# Side-chain preferences of a minibinder against a cyanobacterial histidine kinase

The starting design was an 83-residue minibinder that laid one strand and several helices against a histidine kinase from Cyanobacteriota, possibly a single domain of it. All structures and rankings here were computed, and none was tested experimentally.

Target sequence: MFSDMLPNQNSFVTITAEGELRISARSMAEAKIAIKELKLKKKEYALVKREISQSQKQIRAEYTHSVRQRGSKFRGGGSIGRLVRTVQTINRDADRRTLAQELAPLEQQKNAVEAIINAIDQAALQVEKFIIENS

Starting binder: SNDITIPTGFLPLLRSAIATQKLRITRFFLLELLRLYDAADRGDDGLRALDRFIEGASGDARELVREVRRDFEAYVEERKRAQ

Structure prediction before any mutation:
């Protein structure tokens, strides 16, 4: 049932529809819970970051394998050899462009996740200061 | 500290995950979003949001969003009957 995937009755840390972290802790007890929720959120986003990095590694590995498979089978000189080497250079350039096209959005995703992790750390610091100042 | 709001870029990240066919990341962010709609008792708004993501998606990511939509629609209807 879908409801088994929608936990938590009393979350004080949410992500708004606009993509912002919102912390709604109005008491010392709620603030202490919010810190625990922020630490859990950080771990969840750290796992997402790891998955993005693993995807980048796999894409690079597939590129390396593809380049090796398409390595030159022809070493002749003369006009035919120059034509074959020219086609091989064009294919390698197209492969590098394709690799860059696949990696660029993943790099942007990773940077965005790092920004979320940093935002969580900043929010946790603010909540900790609130606790210290009111204890 | 109440009402701390920090920009995170969550929705662009979800759109990028869909566009790059990152299915596990897409599912994670879809569930985060649907939790917000469910907590606010705005399940129908959640379904409309999923429709917009389906419209903009392709490939396996589109099929994933369709699967999530079917499950969430059944959940929303079941919740209405329990009321």
């Amino acid at each position: 049932m879908f409801s088994d995937m929608l936990p938590n009755q009393n979350s004080f840390v949410t992500i708004t529809a606009e993509g912002e972290l919102r912390i709604s802790a109005r008491s010392m007890a709620e603030a202490k819970i919010a810190i625990k929720e922020l630490k859990l959120k950080k771990k969840e986003y750290a796992l997402v970051k790891r998955e993005i990095s693993q995807s980048q590694k796999q894409i690079r590995a597939e590129y390396t394998h593809s380049v090796r498979q398409r390595g030159s089978k022809f070493r002749g000189g003369g006009s035919i050899g120059r034509l074959v080497r020219t086609v091989q250079t064009i294919n390698r350039d197209a492969d590098r462009r394709t690799l860059a096209q696949e990696l660029a959005p993943l790099e942007q995703q990773k940077n965005a996740v790092e920004a979320i992790i940093n935002a969580i750390d900043q929010a946790a610091l603010q909540v900790e200061k609130f606790i210290i100042e009111n204890s | 500290s109440n009402d701390i709001t920090i920009p995170t870029g969550f929705l662009p990240l979800l759109r990028s995950a869909i566009a790059t066919q990152k299915l596990r990341i897409t599912r994670f962010f879809l569930l985060e979003l649907l939790r917000l709609y469910d907590a606010a008792d705005r399940g129908d708004d959640g379904l409309r949001a999923l429709d917009r993501f389906i419209e903009g998606a392709s490939g396996d990511a589109r099929e994933l969003v369709r699967e999530v939509r079917r499950d969430f629609e059944a959940y929303v209807e079941e919740r209405k009957r329990a009321q």

The binder's strand paired with target L21 and I23, and its first helix lay along target P105 to V113. Its second helix crossed target K41 to I52 and, with the fourth, held the target's N-terminal segment. Each variant was made from, and compared with, the best design up to that point, called the working design.

## 1. Position 22

Binder K22, a loop residue resting on target L106, was mutated to D. The variant ranked lower and was discarded. Aspartate only grazed target S55, L106 and Q109, probably lacking the hydrocarbon length with which lysine covered the leucine.

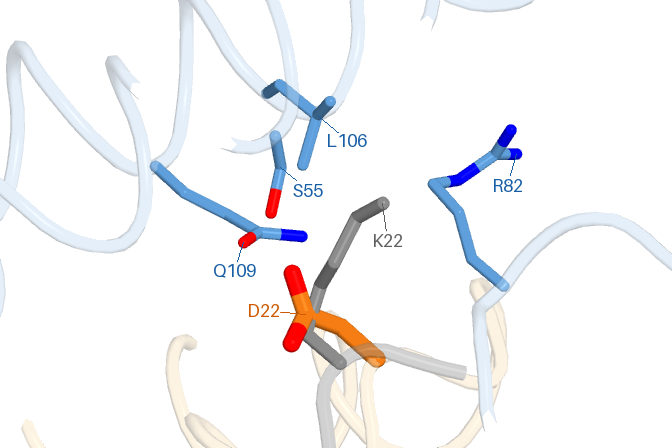
K to D at position 22, with the old side chain gray, the new one orange, and target S55, L106 and Q109 blue. Here and below, any dashes link polar atoms that lie close in one sampled model; some don't hold up in repeat predictions, and the text doesn't count them.

## 2. Position 13

The mutation L to T at position 13 altered a first-helix residue seated against target Q109, A112 and V113. It ranked far lower and was dropped. No reliable binding pose emerged; the small, polar threonine presumably could not fill this largely nonpolar site.

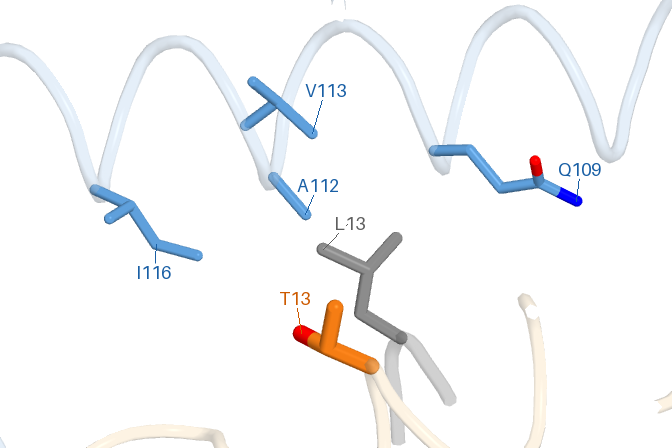
L to T at position 13, laid onto the earlier pose, beside target Q109, A112, V113 and I116.

## 3. Position 29

In the second helix, F to L at position 29 changed a residue touching target Y45. Ranking far higher, this variant became the working design. Leucine kept that contact, binder E32 gained a hydrogen bond to the same tyrosine, and binder L36 reached target A17, although binder D3 lost its salt bridge to target R26. The smaller side chain may have let the helix settle better.

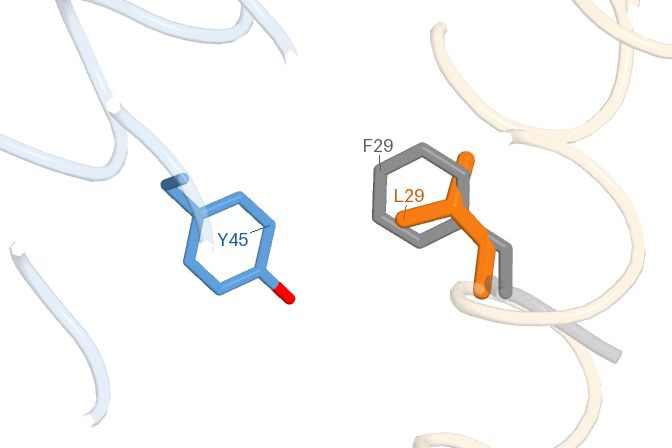
F to L at position 29, beside target Y45.

## 4. Positions 2 and 35

N to L at position 2 was paired with R to H at position 35. The asparagine had skimmed target I23; the arginine had contacted target M5, L6 and P7, near the like charge of K41. The pair ranked higher and was carried forward. Leucine extended the strand pairing to target A25 and lay against V127 and F130, while histidine met target P7 and Q9. Either nonpolar burial or reduced repulsion could have contributed.

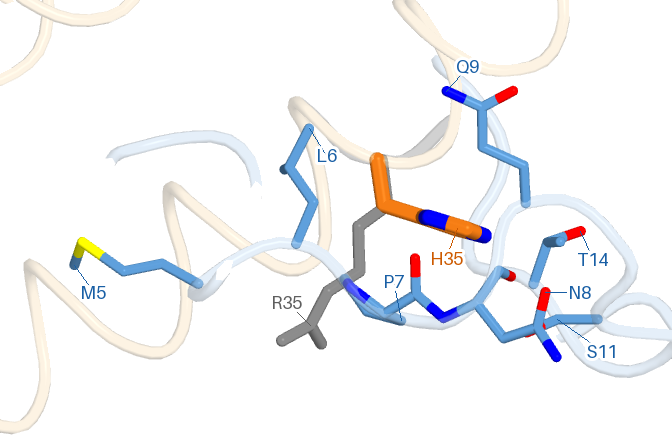
R to H at position 35, with target M5, L6, P7 and Q9.

## 5. Positions 1 and 35

This variant combined S to Y at position 1, previously scarcely engaged, with H to V at position 35, where histidine hydrogen-bonded to the backbone of target P7. It ranked lower and was set aside. Tyrosine reached target R26, but valine merely brushed target N8. Losing a polar group at position 35 was one possible cause.

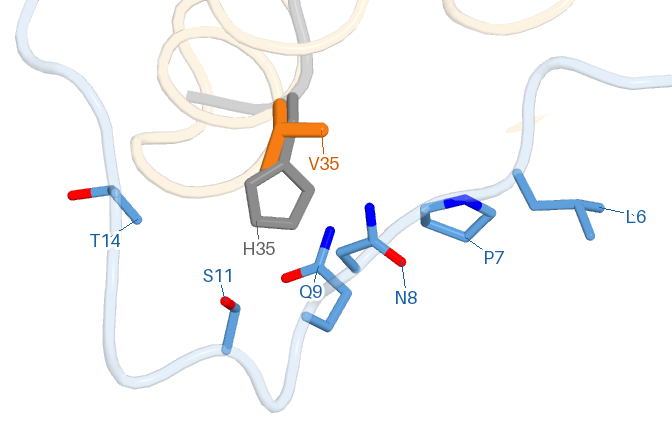
H to V at position 35, with target P7, N8 and Q9.

## 6. Positions 5 and 36

T to Y at position 5 accompanied L to G at position 36. Threonine had touched target E20, and leucine target I15, T16 and A17. The variant ranked higher and became the working design. Tyrosine lay across target T16 and R22, hydrogen-bonding to the latter, while glycine made little contact and binder L29 left target Y45. Broader coverage of the target's strands may have helped, but neither mutation was tested alone.

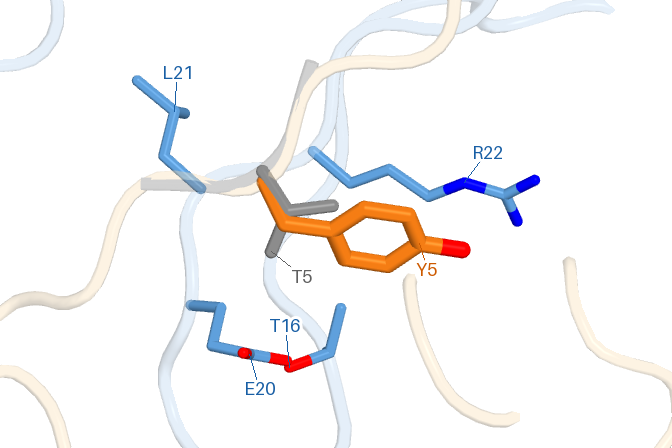
T to Y at position 5, with target T16, E20 and R22.

## 7. Position 10

Binder F10, nestled against target I15, G19 and I116, was mutated to Y. The ranking barely moved, so phenylalanine stayed. Tyrosine kept those contacts and added target Y45, suggesting that the shared ring mattered more than the hydroxyl.

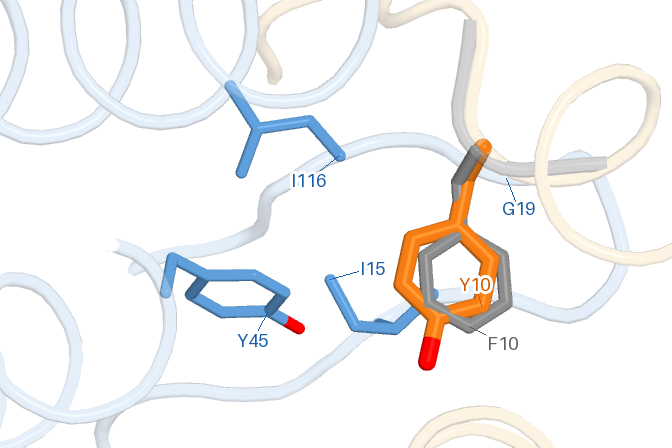
F to Y at position 10, among target I15, G19, Y45 and I116.

## 8. Positions 16 and 24

S to A at position 16 and R to S at position 24 replaced, respectively, a hydrogen-bond partner of target Q109 and a salt-bridge partner of target E51. The variant ranked about level and was not kept. Alanine still touched the glutamine and serine hydrogen-bonded to the glutamate, so the original interactions seemed replaceable.

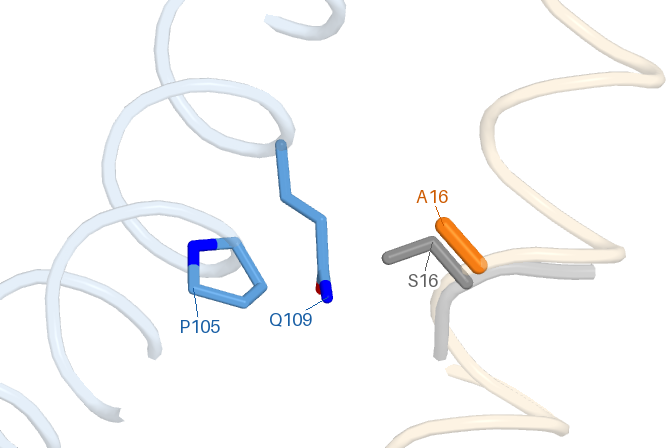
S to A at position 16, with target P105 and Q109.

## 9. Positions 8 and 25

T to N at position 8 came with I to M at position 25. Threonine had hydrogen-bonded to the backbone of target G19, and isoleucine had sat on target V48, E51 and I52. With the rank essentially unchanged, the working design stood. Asparagine preserved the bond and methionine still covered target V48 and I52, each apparently filling its predecessor's role.

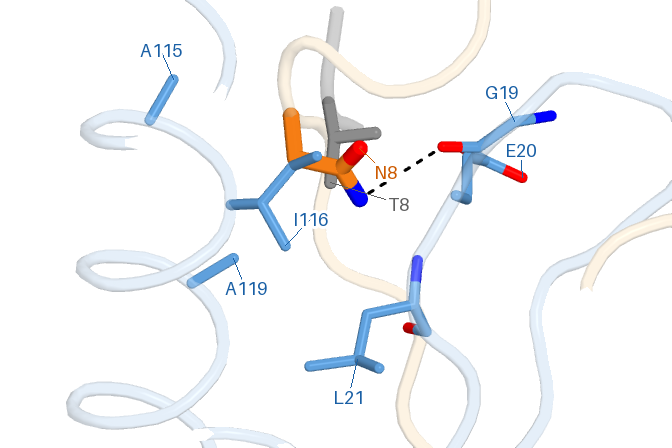
T to N at position 8, near target G19 and I116.

## 10. Positions 2 and 32

The mutations were L to Y at position 2, beside target A25, V127 and F130, and E to R at position 32, between target K41, E44 and Y45. The variant ranked similarly and was not adopted. Tyrosine retained the strand pairing and added hydrogen bonds to target Q126. Arginine moved the salt bridge from target K41 to E44, plausibly an even exchange.

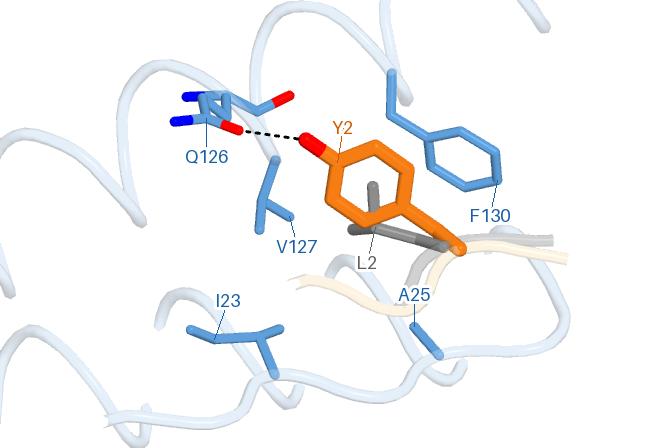
L to Y at position 2, with target A25, Q126, V127 and F130.

## 11. Positions 31 and 42

L to A at position 31, which contacted target F2 and M5, was combined with R to L at position 42, which grazed target A17 and E18. The rank held, and neither was retained. Alanine kept only target M5 and leucine found no stable partner, suggesting that both sites were peripheral.

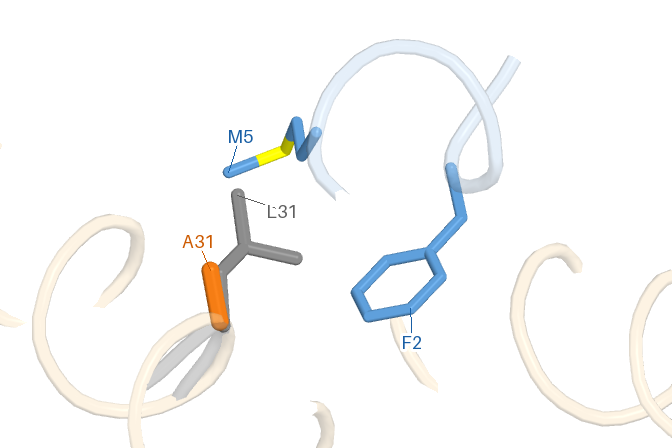
L to A at position 31, with target F2 and M5.

## 12. Positions 35 and 72

H to S at position 35 and F to H at position 72 altered residues touching target L6 and S11, and target F2 and L6, respectively. A comparable ranking left the working design in place. Both new residues made only glancing contact, and target F2 switched to binder R24 and I25, implying an adaptable target N-terminus.

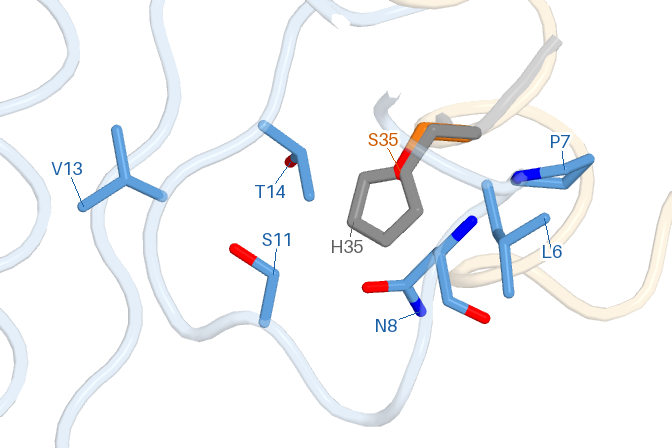
H to S at position 35, with target L6, P7, N8 and S11.

## 13. Position 79

Binder R79, in the fourth helix and without a lasting target contact, was mutated to Y. The variant ranked about the same and was passed over. Tyrosine was equally unengaged, as expected outside the interface.

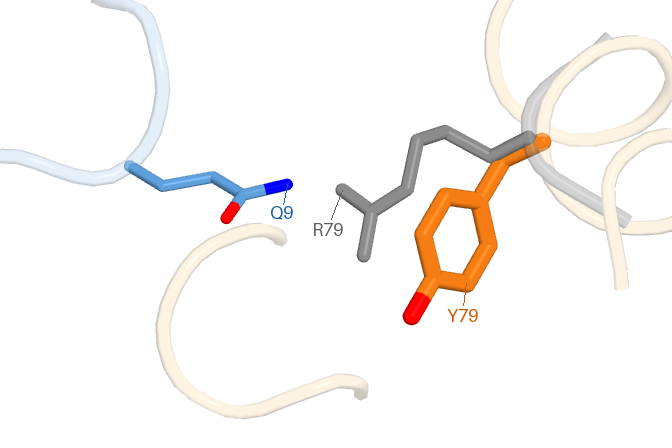
R to Y at position 79, with target Q9.

## 14. Positions 3 and 28

D to N at position 3, salt-bridged to target R22, accompanied F to M at position 28, which covered target E44, Y45 and V48. The ranking was little altered, and neither was kept. Asparagine hydrogen-bonded to the arginine and methionine covered the same patch, so neither the charge nor the ring appeared essential.

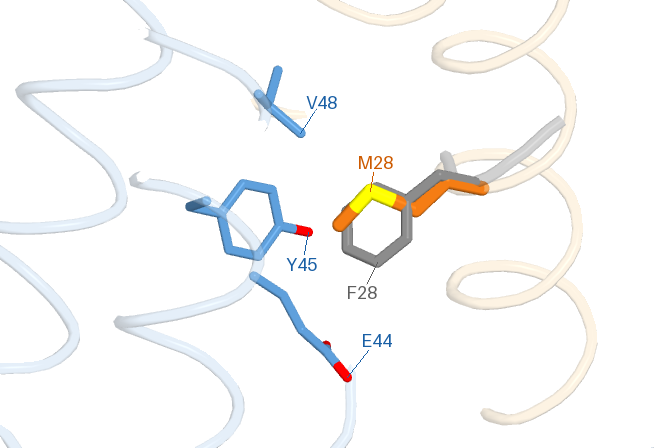
F to M at position 28, against target E44, Y45 and V48.

## 15. Positions 2 and 16

L to F at position 2, against target A25, V127 and F130, was joined by S to Q at position 16, hydrogen-bonded to target Q109. The variant ranked alongside the working design without replacing it. Phenylalanine additionally reached target I23, S24 and A31, and glutamine hydrogen-bonded to target Q108. The wider contacts did not explain the unchanged rank.

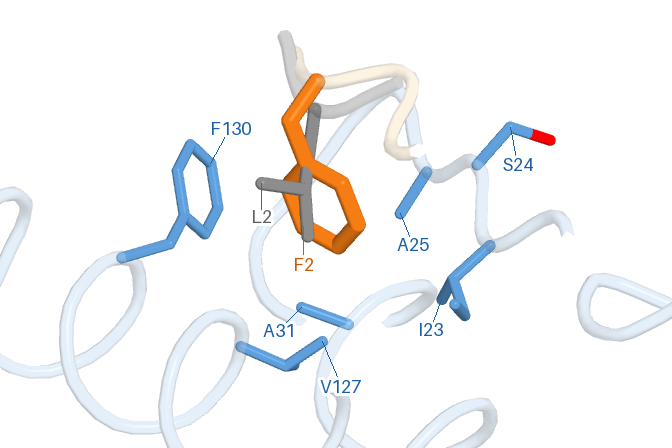
L to F at position 2, with target I23, A25, V127 and F130.

## 16. Positions 10 and 25

F to N at position 10 and I to R at position 25 replaced residues lying on target I15, G19 and I116, and target V48, E51 and I52, respectively. The variant ranked far lower and was rejected. The pose shifted, with asparagine hardly reaching target A112 and arginine forming a salt bridge to target E51. Lost nonpolar packing was the likely cause, though the mutations' shares could not be separated.

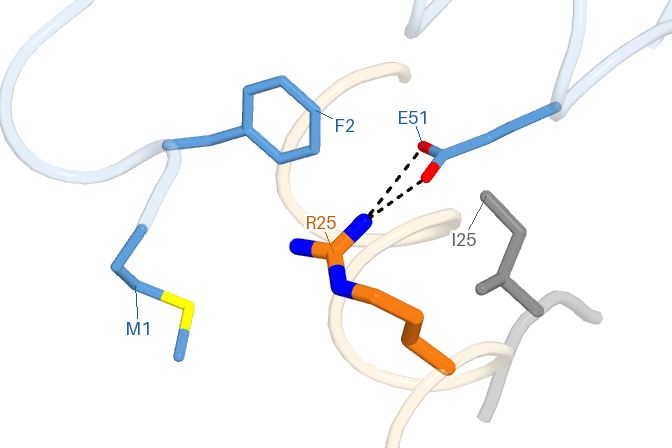
I to R at position 25, with the old binder laid onto the new pose, beside target M1, F2 and E51.

## 17. Positions 4 and 32

I to K at position 4, against target I23 and Q126, was paired with E to K at position 32, salt-bridged to target K41. The rank stayed much the same, and neither was adopted. Binder K4 kept the backbone bond to target I23, which perhaps mattered more than side-chain packing, while binder K32 paired with target E44.

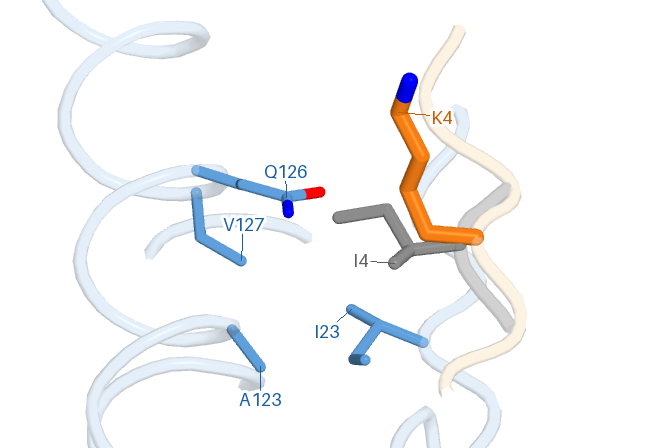
I to K at position 4, with target I23 and Q126.

## The best design and what the predictions favored

Variant 6 was the best design and ranked far higher than the start, with a confidently predicted interface. It carried N to L at position 2, T to Y at 5, F to L at 29, R to H at 35 and L to G at 36.

Final binder: SLDIYIPTGFLPLLRSAIATQKLRITRFLLLELLHGYDAADRGDDGLRALDRFIEGASGDARELVREVRRDFEAYVEERKRAQ

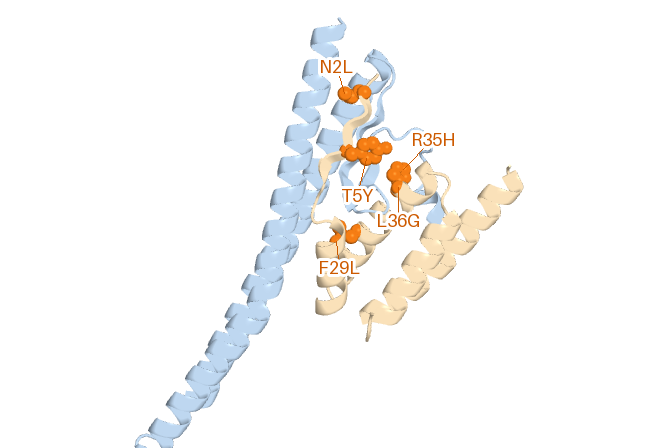
The final complex, with the target pale blue, the binder pale orange and the mutated side chains as orange spheres.

The predictions favored a nonpolar helical face on the binder: leucine at 13 against target A112 and V113, an aromatic ring at 10, hydrophobic residues at 25 and 28 around target V48, and leucine over phenylalanine at 29. Along the binder's strand they favored backbone pairing, with leucine or an aromatic residue at 2 and tyrosine at 5, although that evidence came from paired mutations.

Binder position 32 accepted either charge, 35 appeared to suit histidine or serine, and 3, 16, 24, 42 and 79 tolerated substitution. The changes to avoid, for predicted binding, were threonine at 13, aspartate in place of lysine at 22, polar residues at 10 and 25 together, and tyrosine at 1 combined with valine at 35.